# Reshaping a helical minibinder against a HEPN domain-containing protein

The target, a HEPN domain-containing protein from Alphaproteobacteria: MEKGPSDQDISTRRSTTPPGLIETRTPSYPGTEASVGTVMTLADAYWDAAHRLLPQIEKGRSVSSTPARLCAIQSIETYLNAFLLFHSVDRKQVRGLQHDLAERTRLAVEKGLSLRRRTAEHLVRLSDQRDYLMVRYGPEQLSDLSEINRMFATLKEIAEKVRAAIFEQPYDRSDRRFRVYW

The starting design, a 67-residue minibinder: SEEEEEEEKKKAMKELERLERELKADQSPENTKKVKKEFDKLLRKVKDNPDLVIELQRKMNRVLRSL

Predicted starting complex, target first:
Amino acid sequence: MEKGPSDQDISTRRSTTPPGLIETRTPSYPGTEASVGTVMTLADAYWDAAHRLLPQIEKGRSVSSTPARLCAIQSIETYLNAFLLFHSVDRKQVRGLQHDLAERTRLAVEKGLSLRRRTAEHLVRLSDQRDYLMVRYGPEQLSDLSEINRMFATLKEIAEKVRAAIFEQPYDRSDRRFRVYW
Amino acid sequence: SEEEEEEEKKKAMKELERLERELKADQSPENTKKVKKEFDKLLRKVKDNPDLVIELQRKMNRVLRSL
Repeated sequence: MEKGPSDQDISTRRSTTPPGLIETRTPSYPGTEASVGTVMTLADAYWDAAHRLLPQIEKGRSVSSTPARLCAIQSIETYLNAFLLFHSVDRKQVRGLQHDLAERTRLAVEKGLSLRRRTAEHLVRLSDQRDYLMVRYGPEQLSDLSEINRMFATLKEIAEKVRAAIFEQPYDRSDRRFRVYW
Repeated sequence: SEEEEEEEKKKAMKELERLERELKADQSPENTKKVKKEFDKLLRKVKDNPDLVIELQRKMNRVLRSL
């Protein structure tokens, strides 16, 4: 009842409603109908944003790194979502993870994502320390953030391995037939 | 519309099959470069349908692996 001013307005229906208009349907909750392809496009957009922001980081001013970190974390999360959806994890389950990167990572590994130990440990640390909250709301805690190079190394590995799985790209760089790169 | 998307997919798959046949017939570096250029053009035509882009890319990668 809390936010029903329209319900309370409705008791005094207005005659000015245009005739013949079809009522607009309530939009689905965001992400409910997202496809693997559209989630991948979103992840790539955050990847690009993170890399465009990286050169703006100023040595000695930790806050200057937070926009790049925010985009990188969101890109990582979104790539992992695409991977889970691609492997038929239910959309409600993926949505229910919210920002739990540790559980998201566990599910992705369960579905076959092979991560280096340093990457897996970093993702758990990002989740445990709630880096996504620090970069949004916690300027007094910025000294606790992981190294920016570690953040972008994790993003690189996640992006490459998720893309390789979804696009079925070969990983063997010695195979000359794969010189027709996309 | 769904019918327009299905027609777009049919046309894209037919073009992919043509490119696959060209690549299977001639794996020279020159022909491979030509096929890559035409495949990139195909992907640009359907860039607003990222699920189709994924499907086309997966199919081409499978062909390349089989050669």

The binder's third helix lay across the site, running from the target's S35–T38, over a hydrophobic patch of V36, I166 and F167, to the acidic E168. The end of that helix and part of the second met the target's C-terminal aromatics, F178 and W182. All structures and binding effects here came from computation, not from experiment.

## Round 1: K36A, K47R, R65K

The binder's K36 rested against target W182, K47 sat in a loop without steady contact, and R65 formed a salt bridge with target E168. Predicted binding was essentially unchanged, and the starting sequence remained the working design.

The new A36 touched target F178, as did the binder's T32, V35 and Q57. R47 stayed clear and K65 only grazed E168, so gains near F178 may have offset the lost salt bridge.

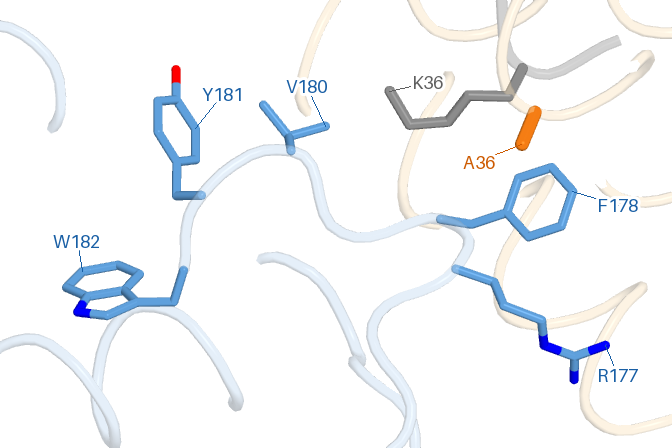
K36A beside target F178 and W182, with the old side chain gray, the new one orange and target residues blue. These views use one predicted model apiece and draw its polar contacts as dashes; the text counts only contacts that most of the models share.

## Round 2: I54V, M60Y, R62F

Binder I54 filled the target's V36/I166/F167 patch, M60 touched W182, and R62 paired with E168. Predicted affinity fell, and the variant could not be placed reliably.

Valine probably underfilled the patch and phenylalanine cannot form a salt bridge, but neither effect was separable from M60Y.

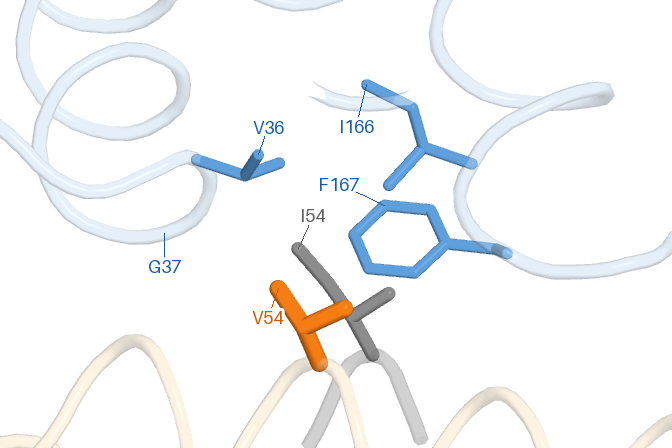
I54V with target V36, I166 and F167.

## Round 3: K36R, I54L, L67D

These substitutions replaced the binder's lysine against target W182, its isoleucine in the hydrophobic patch and its free terminal leucine. The modelled interaction became much weaker, with no dependable pose.

Leucine matches isoleucine in volume but branches differently, so shape may matter at 54, although the other substitutions could also be responsible.

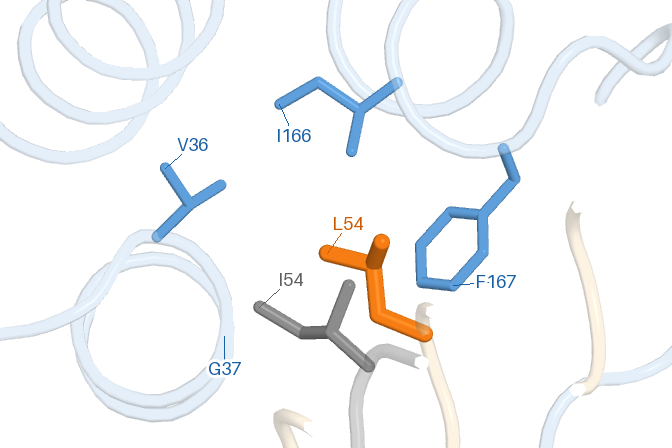
I54L with target V36, I166 and F167.

## Round 4: P50L, R58W, N61H

Binder P50 sat against target G37 and T38, and N61 hydrogen-bonded to the F167 backbone. R58 lay along target F86, I166 and F167, hydrogen-bonded to the A165 and I166 backbone, and paired with E168. Predicted affinity dropped sharply, leaving the pose uncertain.

A helix end exposes backbone carbonyls, and arginine is well suited to cap them while also meeting a nearby acid. Tryptophan cannot do both, a plausible contributor to the loss.

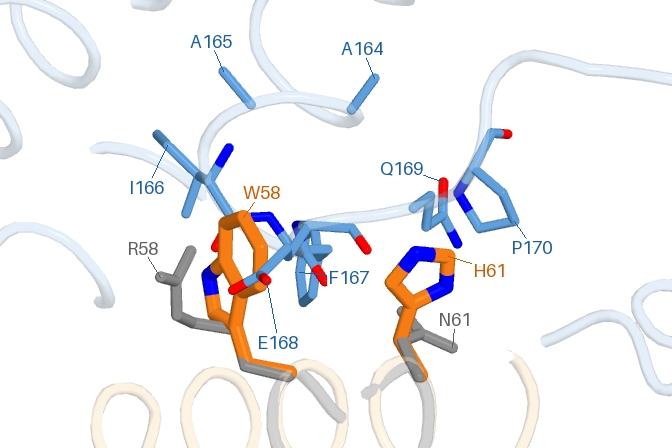
R58W and N61H near target A165–E168, laid onto the working design's pose.

## Round 5: K36Q, Q57L, R58E

Binder K36 touched target W182, Q57 leaned on F167, and R58 linked the helix end to E168. Together the substitutions were predicted to weaken binding greatly, and no convincing complex emerged.

Glutamate at 58 would face carbonyl oxygens and another carboxylate, making repulsion a likely factor.

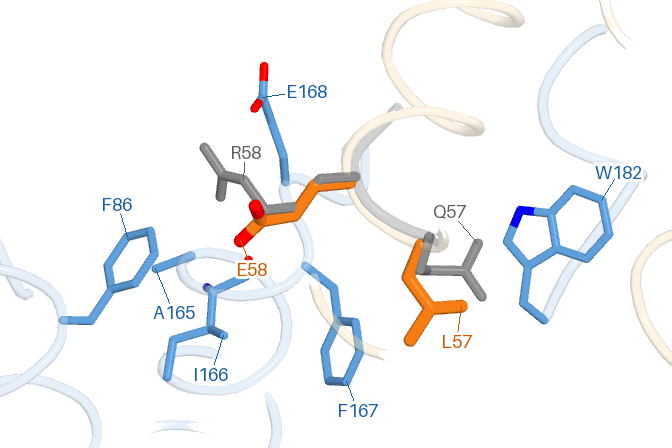
R58E and Q57L near target F167 and E168, laid onto the working design's pose.

## Round 6: K36I, F39W, N61V

Binder K36 and F39 both contacted target W182, while N61 held the F167 backbone. Predicted binding was reduced.

The pose shifted. I36 merely brushed target R177, W39 found no steady partner, and binder R58 lost its packing against I166. V61 touched target E168 and F178, but its side chain cannot hydrogen-bond, which may have loosened the helix.

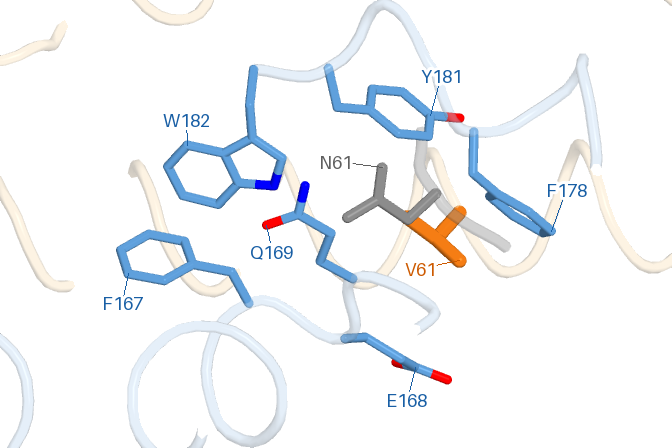
N61V with target F167, E168 and F178.

## Round 7: F39P, D51E, L67K

Binder F39 lay against target W182, D51 hydrogen-bonded to S35 and the G37 backbone, and L67 had no steady partner. Predicted affinity fell steeply, and the binder had no well-defined position.

Proline probably disrupted the second helix, and glutamate may have overshot the bonds that the shorter aspartate made.

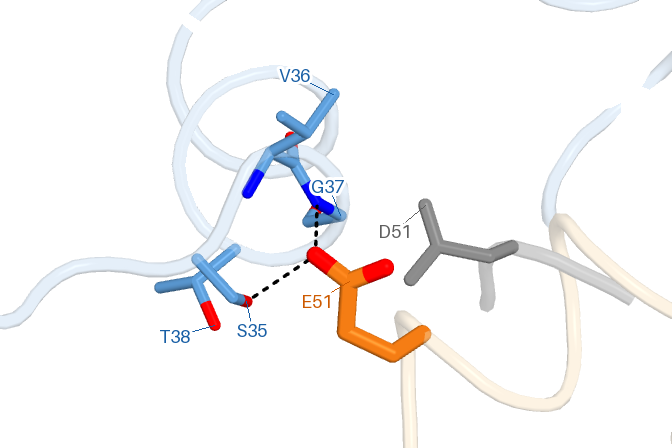
D51E with target S35 and G37.

## Round 8: K36W, I54W, L64D

Binder K36 met target W182, I54 occupied the hydrophobic patch, and L64 nestled against F178 and W182. The modelled interaction weakened severely, with no trustworthy pose.

Tryptophan was probably too bulky at 54, and aspartate at 64 would press a charge against aromatic rings.

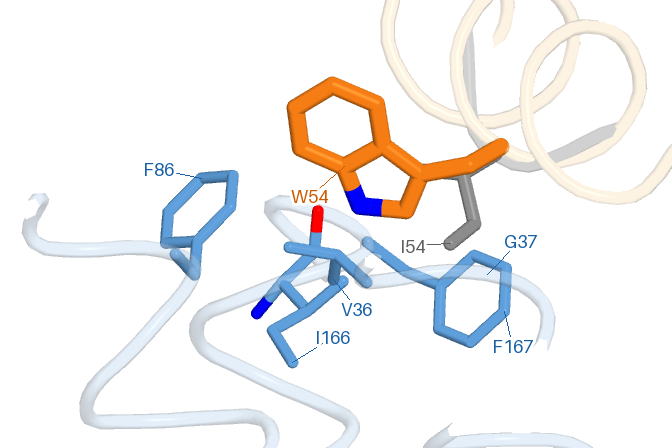
I54W near target V36, I166 and F167, laid onto the working design's pose.

## Round 9: E4A, Q57S, L64I

Binder E4 lay away from the interface, Q57 touched target F167, and L64 contacted F178 and W182. Predicted affinity rose, and this variant became the working design.

S57 and I64 kept their predecessors' partners, A4 made no contact, and binder T32 now reached target Y181. A smaller residue at 57 or different branching at 64 may have improved the seating, but no single substitution could be credited.

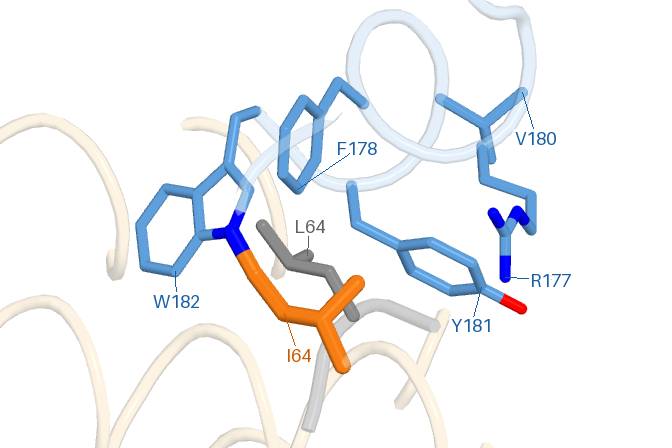
L64I with target F178 and W182.

## Round 10: R62Y, I64V, R65K

Binder R62 paired with target E168, I64 contacted F178 and W182, and R65 now only skimmed E168, Q169 and R177. Predicted binding was greatly reduced.

K65 formed a salt bridge with E168, but Y62 made no steady contact and V64 kept only W182. Binder T32 and F39 also lost target Y181 and W182, respectively. Thinner packing around the aromatics and the lost charge at 62 probably outweighed the new bridge.

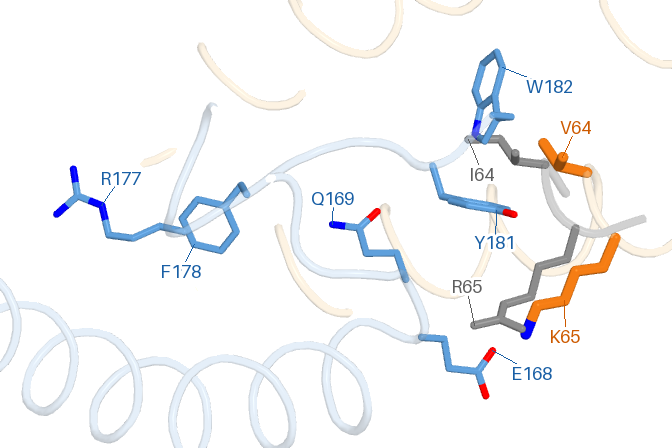
R65K and I64V with target E168, F178 and W182.

## Round 11: D51S, S57L, R65T

Binder D51 held target S35 and G37, S57 touched F167, and R65 lay loosely near E168. The modelled interaction got weaker.

The binder adopted a different pose, with S51 hydrogen-bonded to target R106, L57 against A120, E121 and V124, and T65 free. Aspartate at 51 may therefore have helped specify the original site.

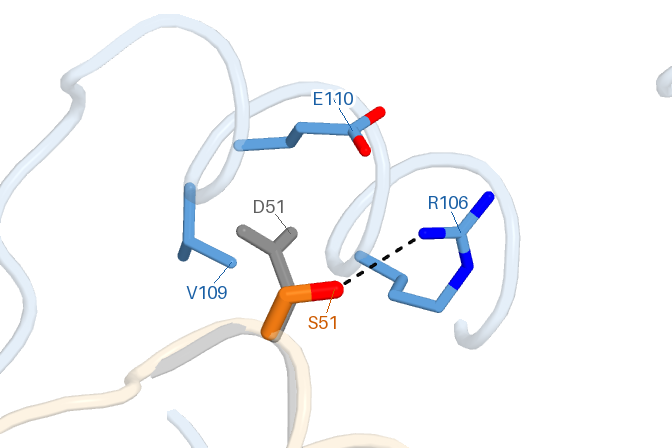
D51S near target R106, V109 and E110, with the earlier binder laid onto the variant's pose.

## Round 12: T32I, R62K, R65K

Binder T32 touched target Y181, R62 formed a salt bridge with E168, and R65 made only glancing contacts. The combination was predicted to strengthen binding and became the working design.

I32 spread across target R177, F178 and Y181, and binder L67 gained F178. K62 still touched E168, while K65 took over the salt bridge and hydrogen-bonded to its backbone. Since R65K had also appeared in rounds 1 and 10 without a net gain, the broader hydrophobic contact at 32 may have been important.

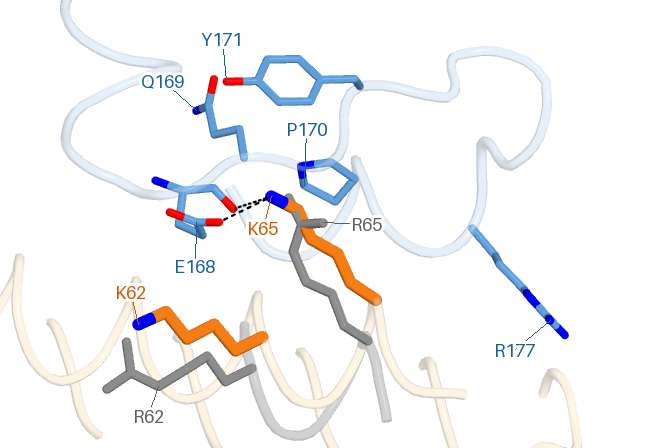
R65K and R62K with target E168, Q169 and P170.

## Round 13: R58N, N61V, K62R

Binder R58 capped the target helix, N61 bonded to the F167 backbone and touched E168 and P170, and K62 lay against E168. Predicted affinity fell a long way, and the pose was unresolved.

Arginine at 62 had been tolerated earlier, so the likelier causes were the short, uncharged asparagine at 58 and the lost hydrogen bond at 61.

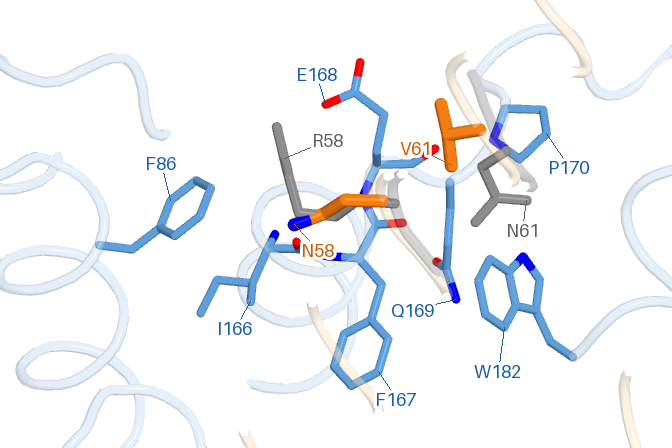
R58N and N61V near target I166–P170, laid onto the working design's pose.

## Round 14: D51E, R58D, K62Y

Binder D51 bonded to target S35 and G37, while R58 and K62 both met E168. The modelled interaction was far weaker, without a credible placement.

Two positive charges near E168 had gone and an acid had arrived, probably making that surface repulsive. The longer side chain at 51 may have added to the cost.

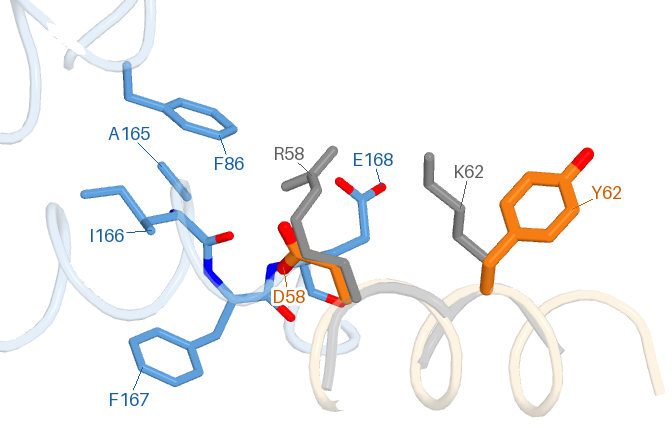
R58D and K62Y near target I166 and E168, laid onto the working design's pose.

## Round 15: D40L, R58V, K65L

Binder D40 had no steady target contact, whereas R58 and K65 each paired with target E168. These substitutions were predicted to weaken binding drastically, and no pose was reliable.

Valine and leucine can supply neither the salt bridges nor the side-chain hydrogen bonds, which probably explains much of the loss.

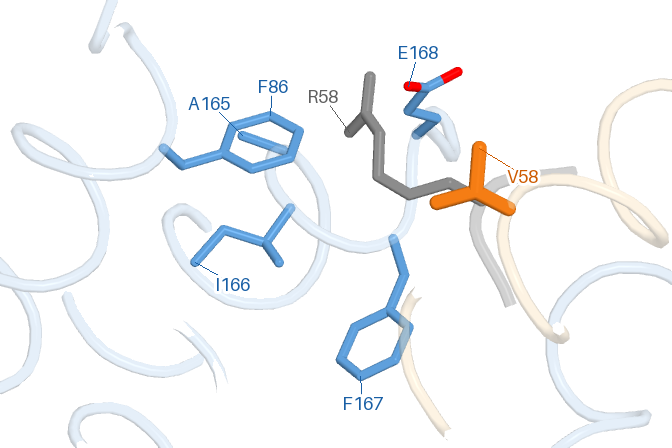
R58V with target A165, I166 and E168.

## Round 16: E30A, R44E, M60L

None of the binder's E30, R44 or M60 steadily touched the target by this stage, M60 having lost W182. Predicted binding improved, and the variant became the working design.

L60 restored contact with target W182, while A30 and E44 stayed off the interface. Leucine, less flexible than methionine, may have suited the indole better, though the other two could have acted through helix stability or overall charge.

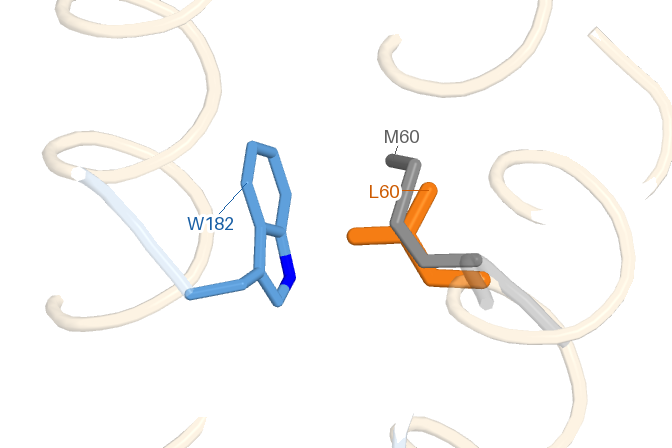
M60L with target W182.

## Round 17: E7A, K36A, D40E

Binder E7 and D40 had no steady target partners, and K36 rested against target W182. Predicted affinity fell heavily, and the complex could not be modelled with confidence.

The contacts did not readily explain this, since K36A had been tolerated in round 1. The lysine may have mattered more in this background, or the other substitutions may have disturbed the binder's fold.

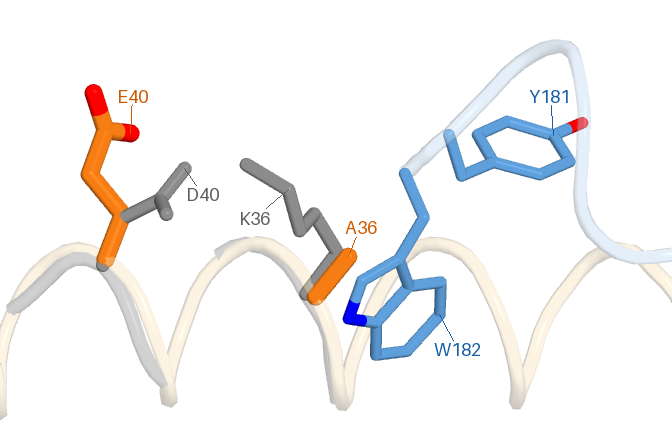
D40E and K36A near target Y181 and W182, laid onto the working design's pose.

## The final design

The best design overall came from round 16: SEEAEEEEKKKAMKELERLERELKADQSPANIKKVKKEFDKLLEKVKDNPDLVIELSRKLNKVIKSL

It carried E4A, E30A, T32I, R44E, Q57S, M60L, R62K, L64I and R65K. Its predicted binding was far stronger than that of the starting design, and its interface was modelled with confidence.

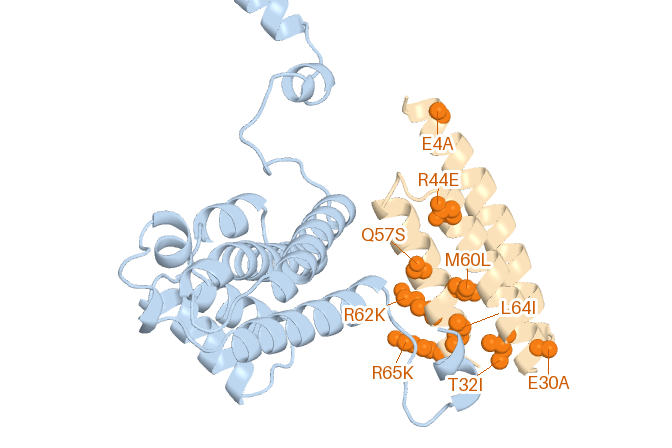
The final complex, with the target pale blue, the binder pale orange and side chains that differ from the start as orange spheres.

## What this target wants from a binder

The predictions favored keeping the core of the binder's third helix: aspartate at 51 for target S35 and G37, isoleucine at 54 for the V36/I166/F167 patch, arginine at 58 for the helix-end carbonyls and E168, and asparagine at 61 for the F167 backbone. Every variant altering one of these had weaker predicted binding, though always with other substitutions present.

Around that core, they favored positive charge near target E168, with lysines at binder 62 and 65, and a small serine at 57 beside target F167. The target's F178, Y181 and W182 were best served by branched aliphatic side chains at binder positions 32, 60 and 64, supported by K36 and L67.

The predictions argued against acids facing target E168 or the aromatic cluster, aromatics at binder 58 or 62, proline within the second helix, and any of the changes in size or branching tried at 54.